# Changes to a nanobody against a DUF4258 domain-containing protein

Target, a DUF4258 domain-containing protein: MNKIRFEVRSTLDVMIRTTEEYWELITELKHPIIKKYENEVKETLQDPDEVRVSKKDSTVFLYYKQYRRLKMRYICVLTKRLNSEGFIISAYLADKIKKGNIIWQKKS

Starting nanobody, numbered sequentially along the chain: QVQLVESGGGLVQPGGSLRLSCAASGRIFDDFEMNWVRQPPGKGLEWVSGIILSIDLPTYADSVEGRFTIIRDNDKKMVYLQMTSLKTEDTAVYYCARTDLKTGKMDYEGQGTQVTVSS

All structures and binding outcomes here come from computed models of the complex, not from measurements.

## I52W, K102G and T103Y

Is binding to the target diminished in this variant?

Yes, it is predicted to weaken, so the starting design remains the parent sequence. The binder's W52 reaches target I89, but G102 trades side-chain packing on target F87 for a backbone hydrogen bond to target N2, and Y103 only grazes the surface. Uncovering F87 may outweigh the gains, though no change is tested alone.

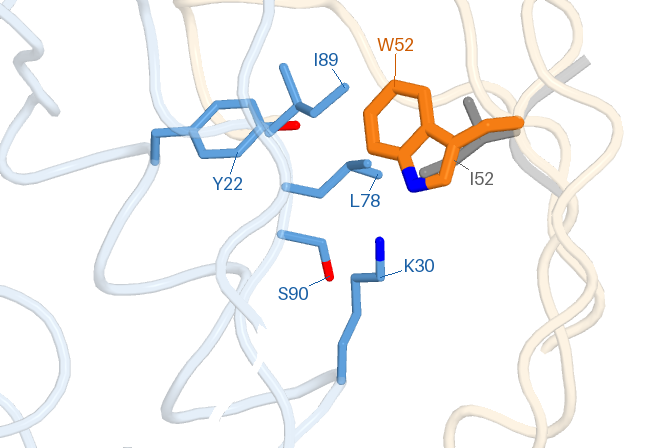
I52W, with the old side chain gray, the new one orange, and target Y22, K30, L78, I89 and S90 blue. Each close-up shows one of several predicted models, with close polar atoms joined by dashes; some don't hold up in repeat predictions, and the text doesn't count them.

## D31G

Does the D31G variant bind less well than the parent sequence?

No, it is predicted to bind better, and D31G is kept. Neither residue makes a stable contact with the target, but the binder's L101 gains a backbone hydrogen bond to target Y22. Glycine may act indirectly, letting the binding loops settle differently.

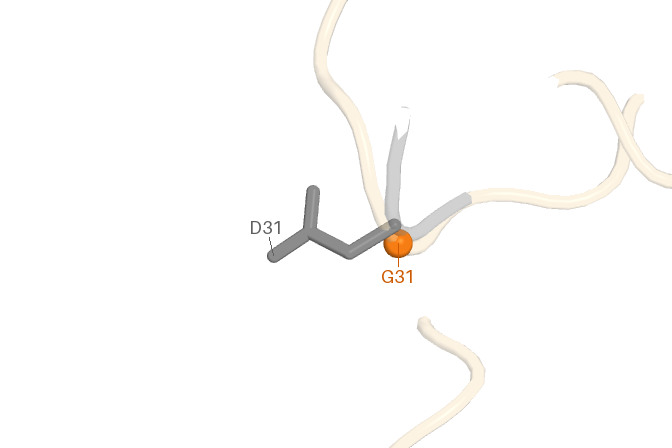
D31G, with no target residue near enough to show.

## S54Q

Is the S54Q variant worth synthesizing if my goal is tighter binding?

No, it is expected to bind worse, so serine stays. Glutamine still rests against target D57 but loses serine's hydrogen bond to it, and the binder's D56 stops packing against target K56. The longer side chain probably places its polar group less well.

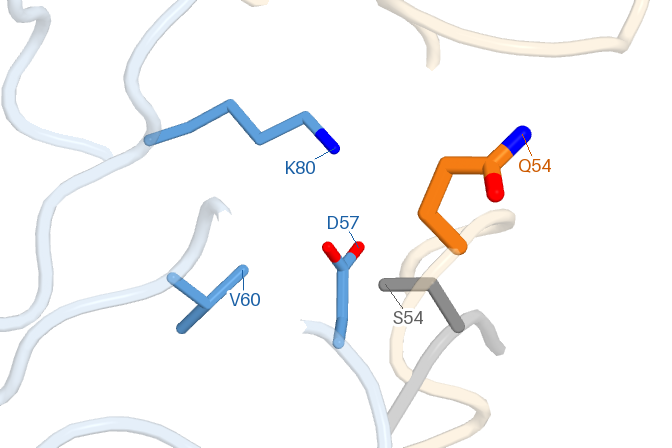
S54Q beside target D57, V60 and K80.

## I55G, D100G and K102F

How does predicted affinity respond to these changes?

It rises, and all three enter the parent sequence. The binder's F102 covers target L82 as well as F87, a nonpolar pair that should suit a ring better than lysine. G100, like the aspartate before it, only brushes target Y22. G55 gives up isoleucine's contacts with target S54, D57 and V60, and its neighbours lose their polar bonds to target K56 and D57. Meanwhile, binder F32 gains target K80 and I89, and binder I52 gains target V60. Broader packing may explain the net benefit, but no single change can be credited.

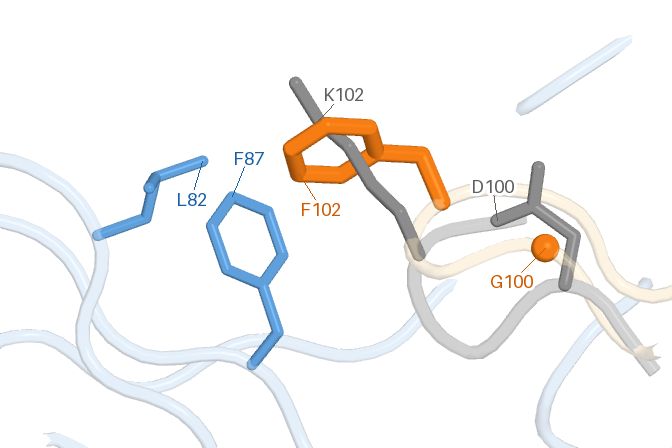
K102F and D100G, shown with target L82 and F87.

## T99W, L101W and G104Y

Do these changes make the binder less sticky toward the target?

Yes, the model makes it less sticky, and none is kept. W99 now lies against target L25, L29 and K30, and Y104 against target N2, T19 and Y22, where the smaller residues made only glancing contact. W101 holds target K80 but swaps L82 for F87, while binder M106 leaves target L25. The added contacts do not explain the decline; three large rings may crowd the loop.

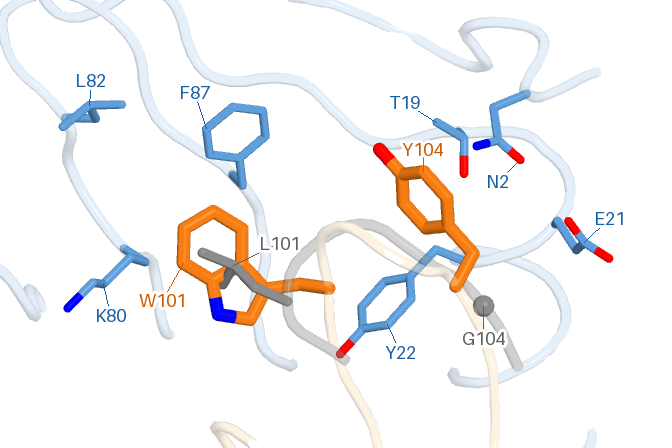
G104Y and L101W among target N2, T19, E21, Y22, K80, L82 and F87.

## F32R

Is binding diminished in the F32R variant?

Yes, predicted binding drops sharply, and the change is discarded. Phenylalanine sits against target K80 and I89, whereas arginine finds no lasting partner, and binder L101 also loses K80. A positive charge is probably unwelcome beside a lysine and a nonpolar isoleucine.

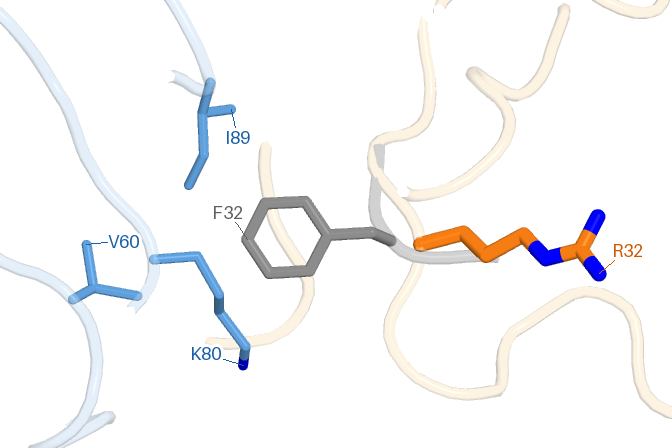
F32R near target V60, K80 and I89.

## S54I

Does the S54I variant bind less well than the parent sequence?

Yes, much less well in the prediction, so serine again stays. Serine now nestles against target K56, which isoleucine hardly reaches, and binder M106 loses target L25. Together with S54Q, this suggests that the position prefers a small side chain.

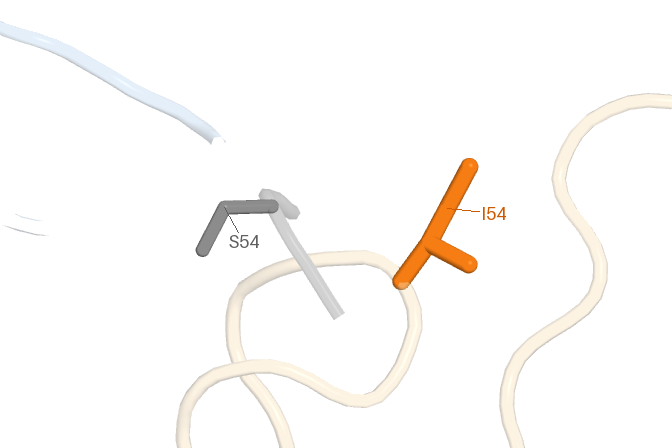
S54I, with the old binder overlaid on the new pose and no target residue close enough to draw.

## F32Y and L57F

Is this variant worth making for tighter binding?

Likely so: predicted binding improves, and both changes are carried forward. Y32 preserves the ring's contacts with target K80 and I89. F57 keeps leucine's target partners L62 and L78, exchanges K99 for K98, and adds S54 and V60. Binder I52 and M106 also gain target L78 and K30, respectively. Fuller coverage of a largely nonpolar patch is a plausible cause, although the two changes are not separated.

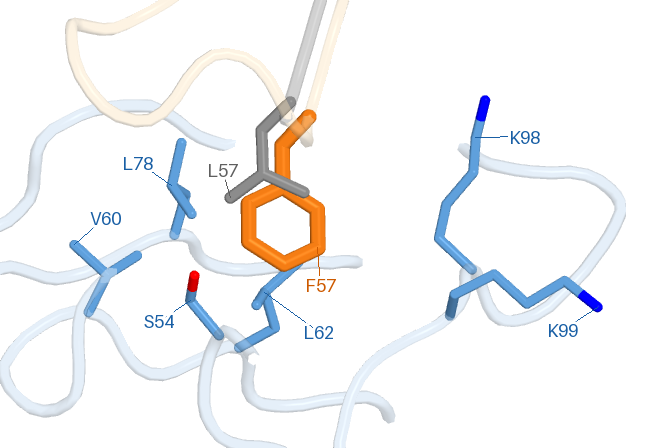
L57F amid target S54, V60, L62, L78, K98 and K99.

## D56G

What happens to predicted affinity with D56G?

It falls steeply, and the parent sequence stands. Aspartate hydrogen-bonds to target S54 and leans on target K56, while glycine only skims K56. Binder Y32 and I52 lose packing too, which suggests a wider disturbance that new contacts from binder T99 and T103 cannot offset.

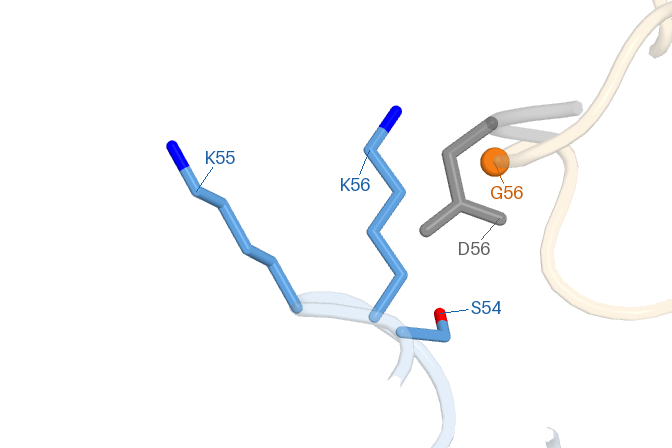
D56G next to target S54, K55 and K56.

## G55S

Does the binder become less sticky with G55S?

Yes, it is modelled as far less sticky, and the variant is set aside. Serine touches target V60 where glycine had no regular contact, and binder S54 gains a hydrogen bond to target D57. However, binder Y32 comes off target K80 and I89, and L101 off target L82. The local gains seem to cost packing elsewhere.

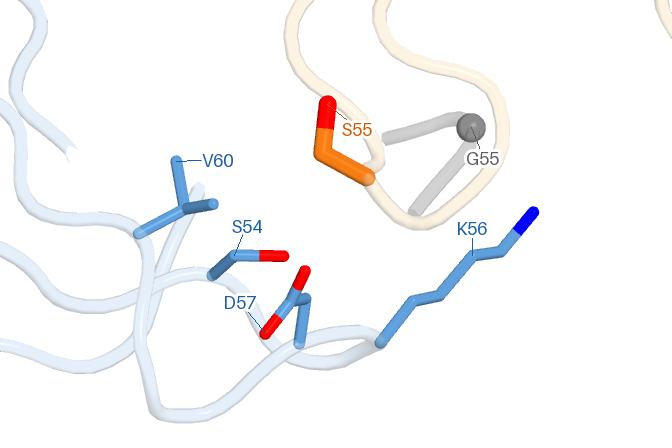
G55S with target S54, K56, D57 and V60, the old binder overlaid on the new pose.

## G55S and F102R

Is binding diminished when these changes are combined?

Yes, it is predicted to be weaker, and neither is adopted. R102 retains phenylalanine's contacts with target L82 and F87, presumably through its long stem. S55 makes only faint contacts, and binder Y32 again leaves target K80 and I89. The decline is smaller than with G55S alone, so it cannot be pinned on arginine.

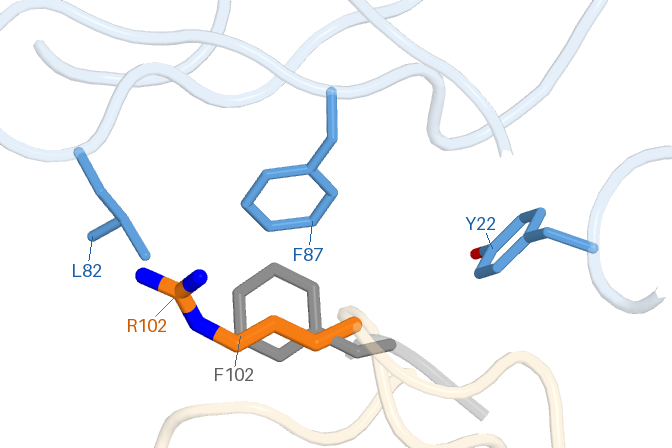
F102R beside target Y22, L82 and F87.

## G55S, D56G and K105R

Does this variant bind less well than the parent sequence?

No, it is computed to bind better and becomes the new parent sequence. The binder shifts on the target, S55 packs against and hydrogen-bonds to target D57, and R105 forms a salt bridge with target E21, which lysine only grazed. G56 gives up the hydrogen bond to target S54, binder Y32 loses target K80 and I89, and binder I52 loses target V60.

G55S and D56G are each very costly alone, so their effects evidently depend on context. Glycine's flexibility may help serine reach its partner, but arginine's share is not isolated.

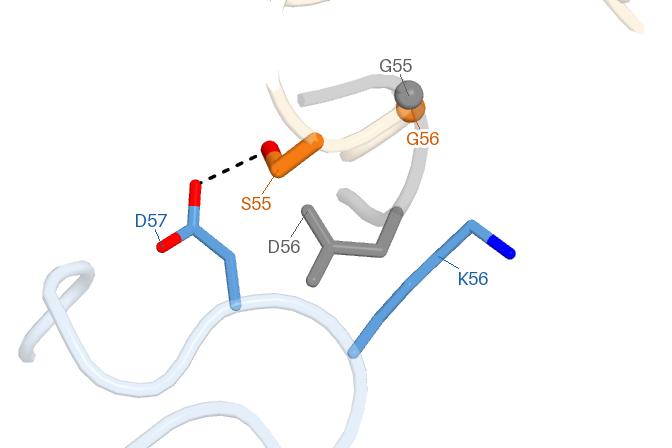
D56G and G55S with target K56 and D57, the old binder overlaid on the new pose.

## G104V and M106Y

Would this variant be worth synthesizing for a tighter hold?

No, it is expected to bind far worse and is dropped. V104 presses on target E21 and Y22, and Y106 on target L29, firming up previously faint contacts. Yet binder S55 loses target D57, and binder F57 loses target S54. Extra bulk in one loop may displace the other.

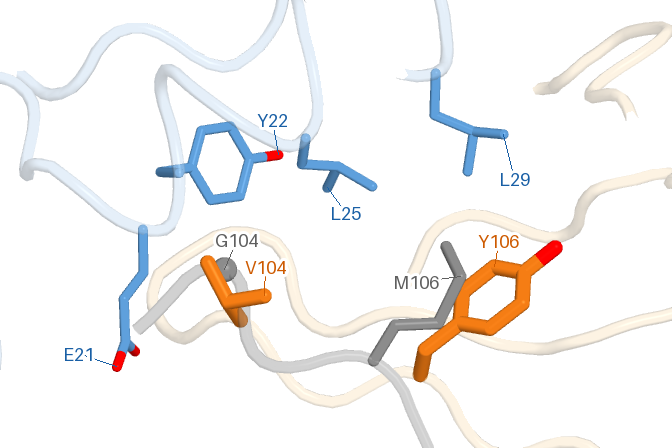
G104V and M106Y facing target E21, Y22, L25 and L29.

## N35D, G56D and R105N

How do these changes affect predicted affinity?

It falls a long way, and none is retained. Binder D56 gains a salt bridge to target K56, but uncharged N105 cannot keep the one to target E21. D35 loses a faint contact with target K30, and binder S55 loses its hydrogen bond to target D57. The new charge pair apparently does not repay these losses.

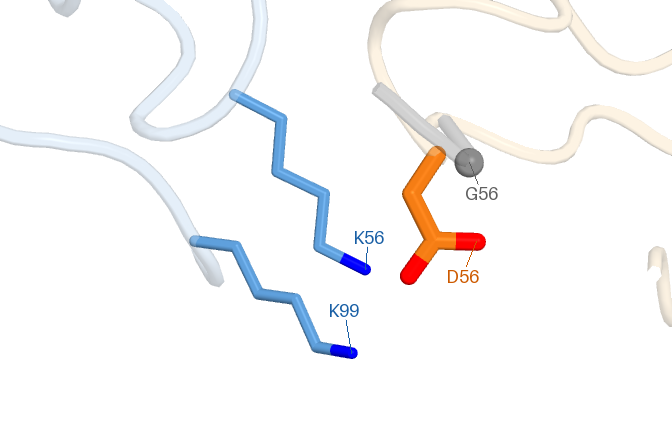
G56D with target K56 and K99, the old binder overlaid on the new pose.

## G56D, F57H and R105K

Is the binder less sticky with these changes?

Yes, far less by prediction, so the parent sequence is unchanged. In a shifted pose, binder D56 meets target K56, and K105 maintains the salt bridge to target E21. However, H57 rests only on target L62, where phenylalanine spanned target S54, D57, V60 and L78, and binder S55 loses D57. The trouble probably lies in this loop, since the salt bridge survives.

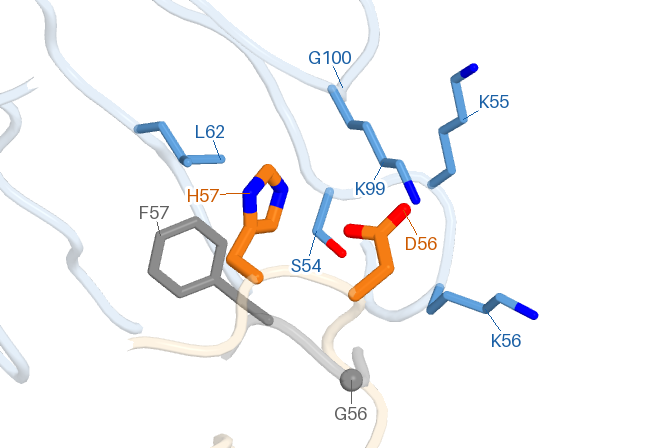
F57H and G56D with target S54, K56, L62 and K99, the old binder overlaid on the new pose.

## I52D, L101V and T103I

Is binding diminished in this variant?

Yes, predicted binding is greatly diminished, and the changes are rejected. D52 replaces isoleucine's packing on target K80 with a salt bridge, but also approaches the like charge of target D57. V101 moves from target K80 to I89, while I103 keeps the backbone hydrogen bond to target N2. Repulsion and lost packing could both contribute.

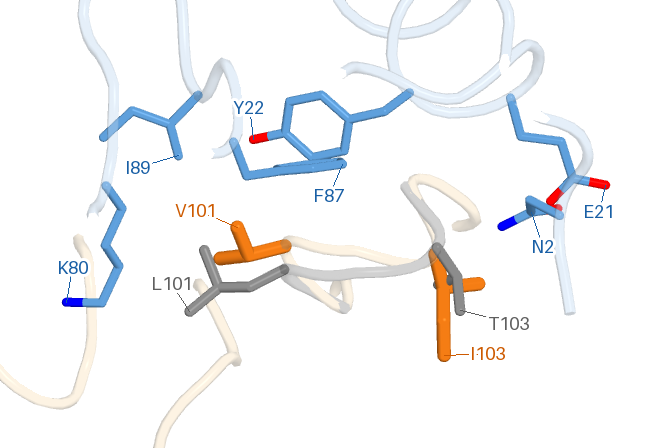
T103I and L101V with target N2, E21, Y22, K80, F87 and I89.

## P58E, F102M and T103I

Does this variant bind less well than the parent sequence?

Yes, it is predicted to bind much less well and goes no further. E58 loses proline's contact with target K56 and merely brushes target K98. M102 still covers target L82 and F87, but I103 now lacks the backbone bond to target N2, and binder S55 leaves target D57. Removing the rigid proline may loosen its loop, though the other changes could also matter.

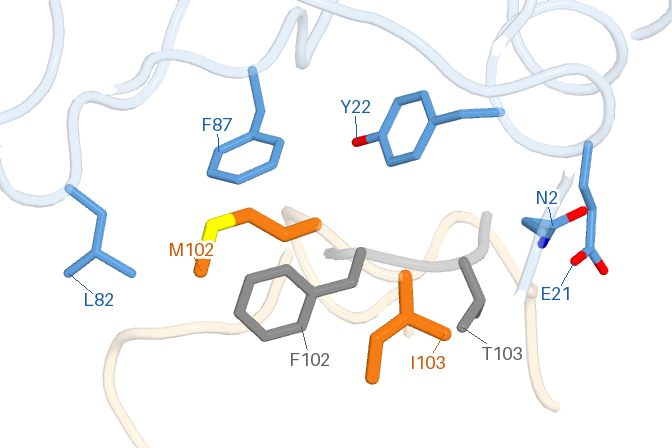
F102M and T103I near target N2, E21, Y22, L82 and F87.

## F57R

Is the F57R variant worth synthesizing for tighter binding?

No, it is predicted to fare far worse, and phenylalanine stays. The variant cannot be placed reliably on the target, so its contacts are unknown. A charged side chain is probably a poor substitute for a ring lying on target V60 and L78.

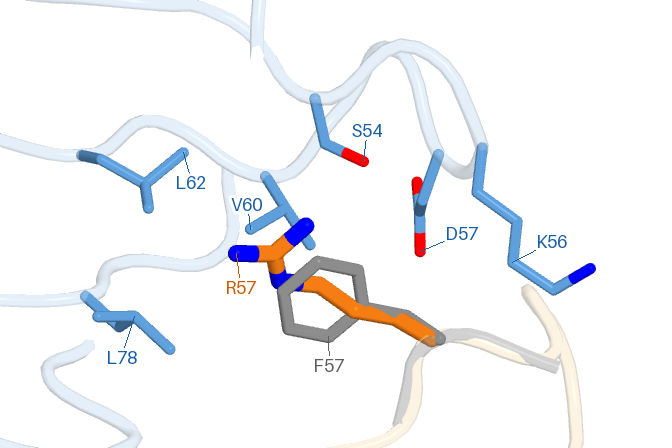
F57R overlaid on the parent sequence's pose, with target S54, K56, D57, V60, L62 and L78.

## G56D and F57H

What do these changes do to predicted affinity?

It drops heavily, and neither is kept. Binder D56, like glycine, scarcely meets target K56. H57 keeps target L78 and hydrogen-bonds to target Y92, but gives up target S54, D57 and V60, and binder S55 also loses D57. With R105 still present, this pair alone is enough to do harm, plausibly by unseating the loop.

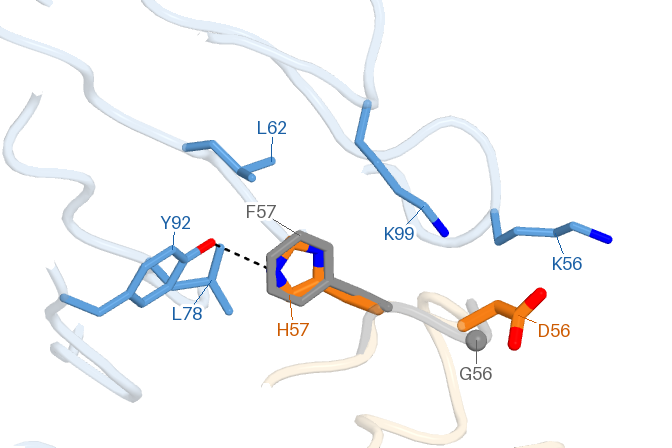
F57H and G56D with target K56, L62, L78, Y92 and K99, the old binder overlaid on the new pose.

## What does this target want from a binder?

The best design is the variant formed by adding G55S, D56G and K105R. It has a confidently modelled interface and is predicted to bind far better than the starting nanobody, from which it differs by D31G, F32Y, I55S, D56G, L57F, D100G, K102F and K105R.

Its sequence: QVQLVESGGGLVQPGGSLRLSCAASGRIFDGYEMNWVRQPPGKGLEWVSGIILSSGFPTYADSVEGRFTIIRDNDKKMVYLQMTSLKTEDTAVYYCARTGLFTGRMDYEGQGTQVTVSS

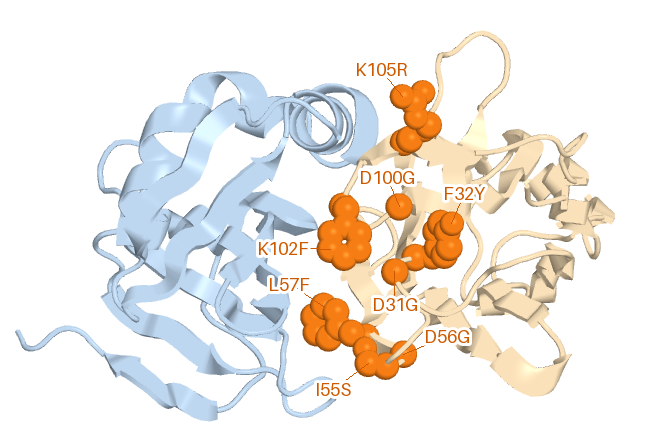
The whole final complex, with the target pale blue, the binder pale orange, and side chains that differ from the start as orange spheres.

The predictions favor aromatic rings on two nonpolar patches: binder F57 on target V60 and L78, and binder F102 on target L82 and F87. The case is firmer at 57, because other long side chains preserve the contacts at 102. Further packing comes from binder I52 and L101 on target K80, W47 on target L29 and K30, and P58 on target K56.

Around these, the predictions favor matched polar partners: binder E33 with target Y22 and K30, R105 with target E21, and T103 with target N2 through a backbone hydrogen bond. They also favor glycine at binder position 31 and small residues at 54 to 56. Binder S55 bonds to target D57, but pays off only in the company of G56 and R105.

They argue against arginine at binder positions 32 and 57, larger side chains at 54, and adding bulk at several places at once between 99 and 106. A new contact often fails to improve predicted binding when established ones are lost along the way.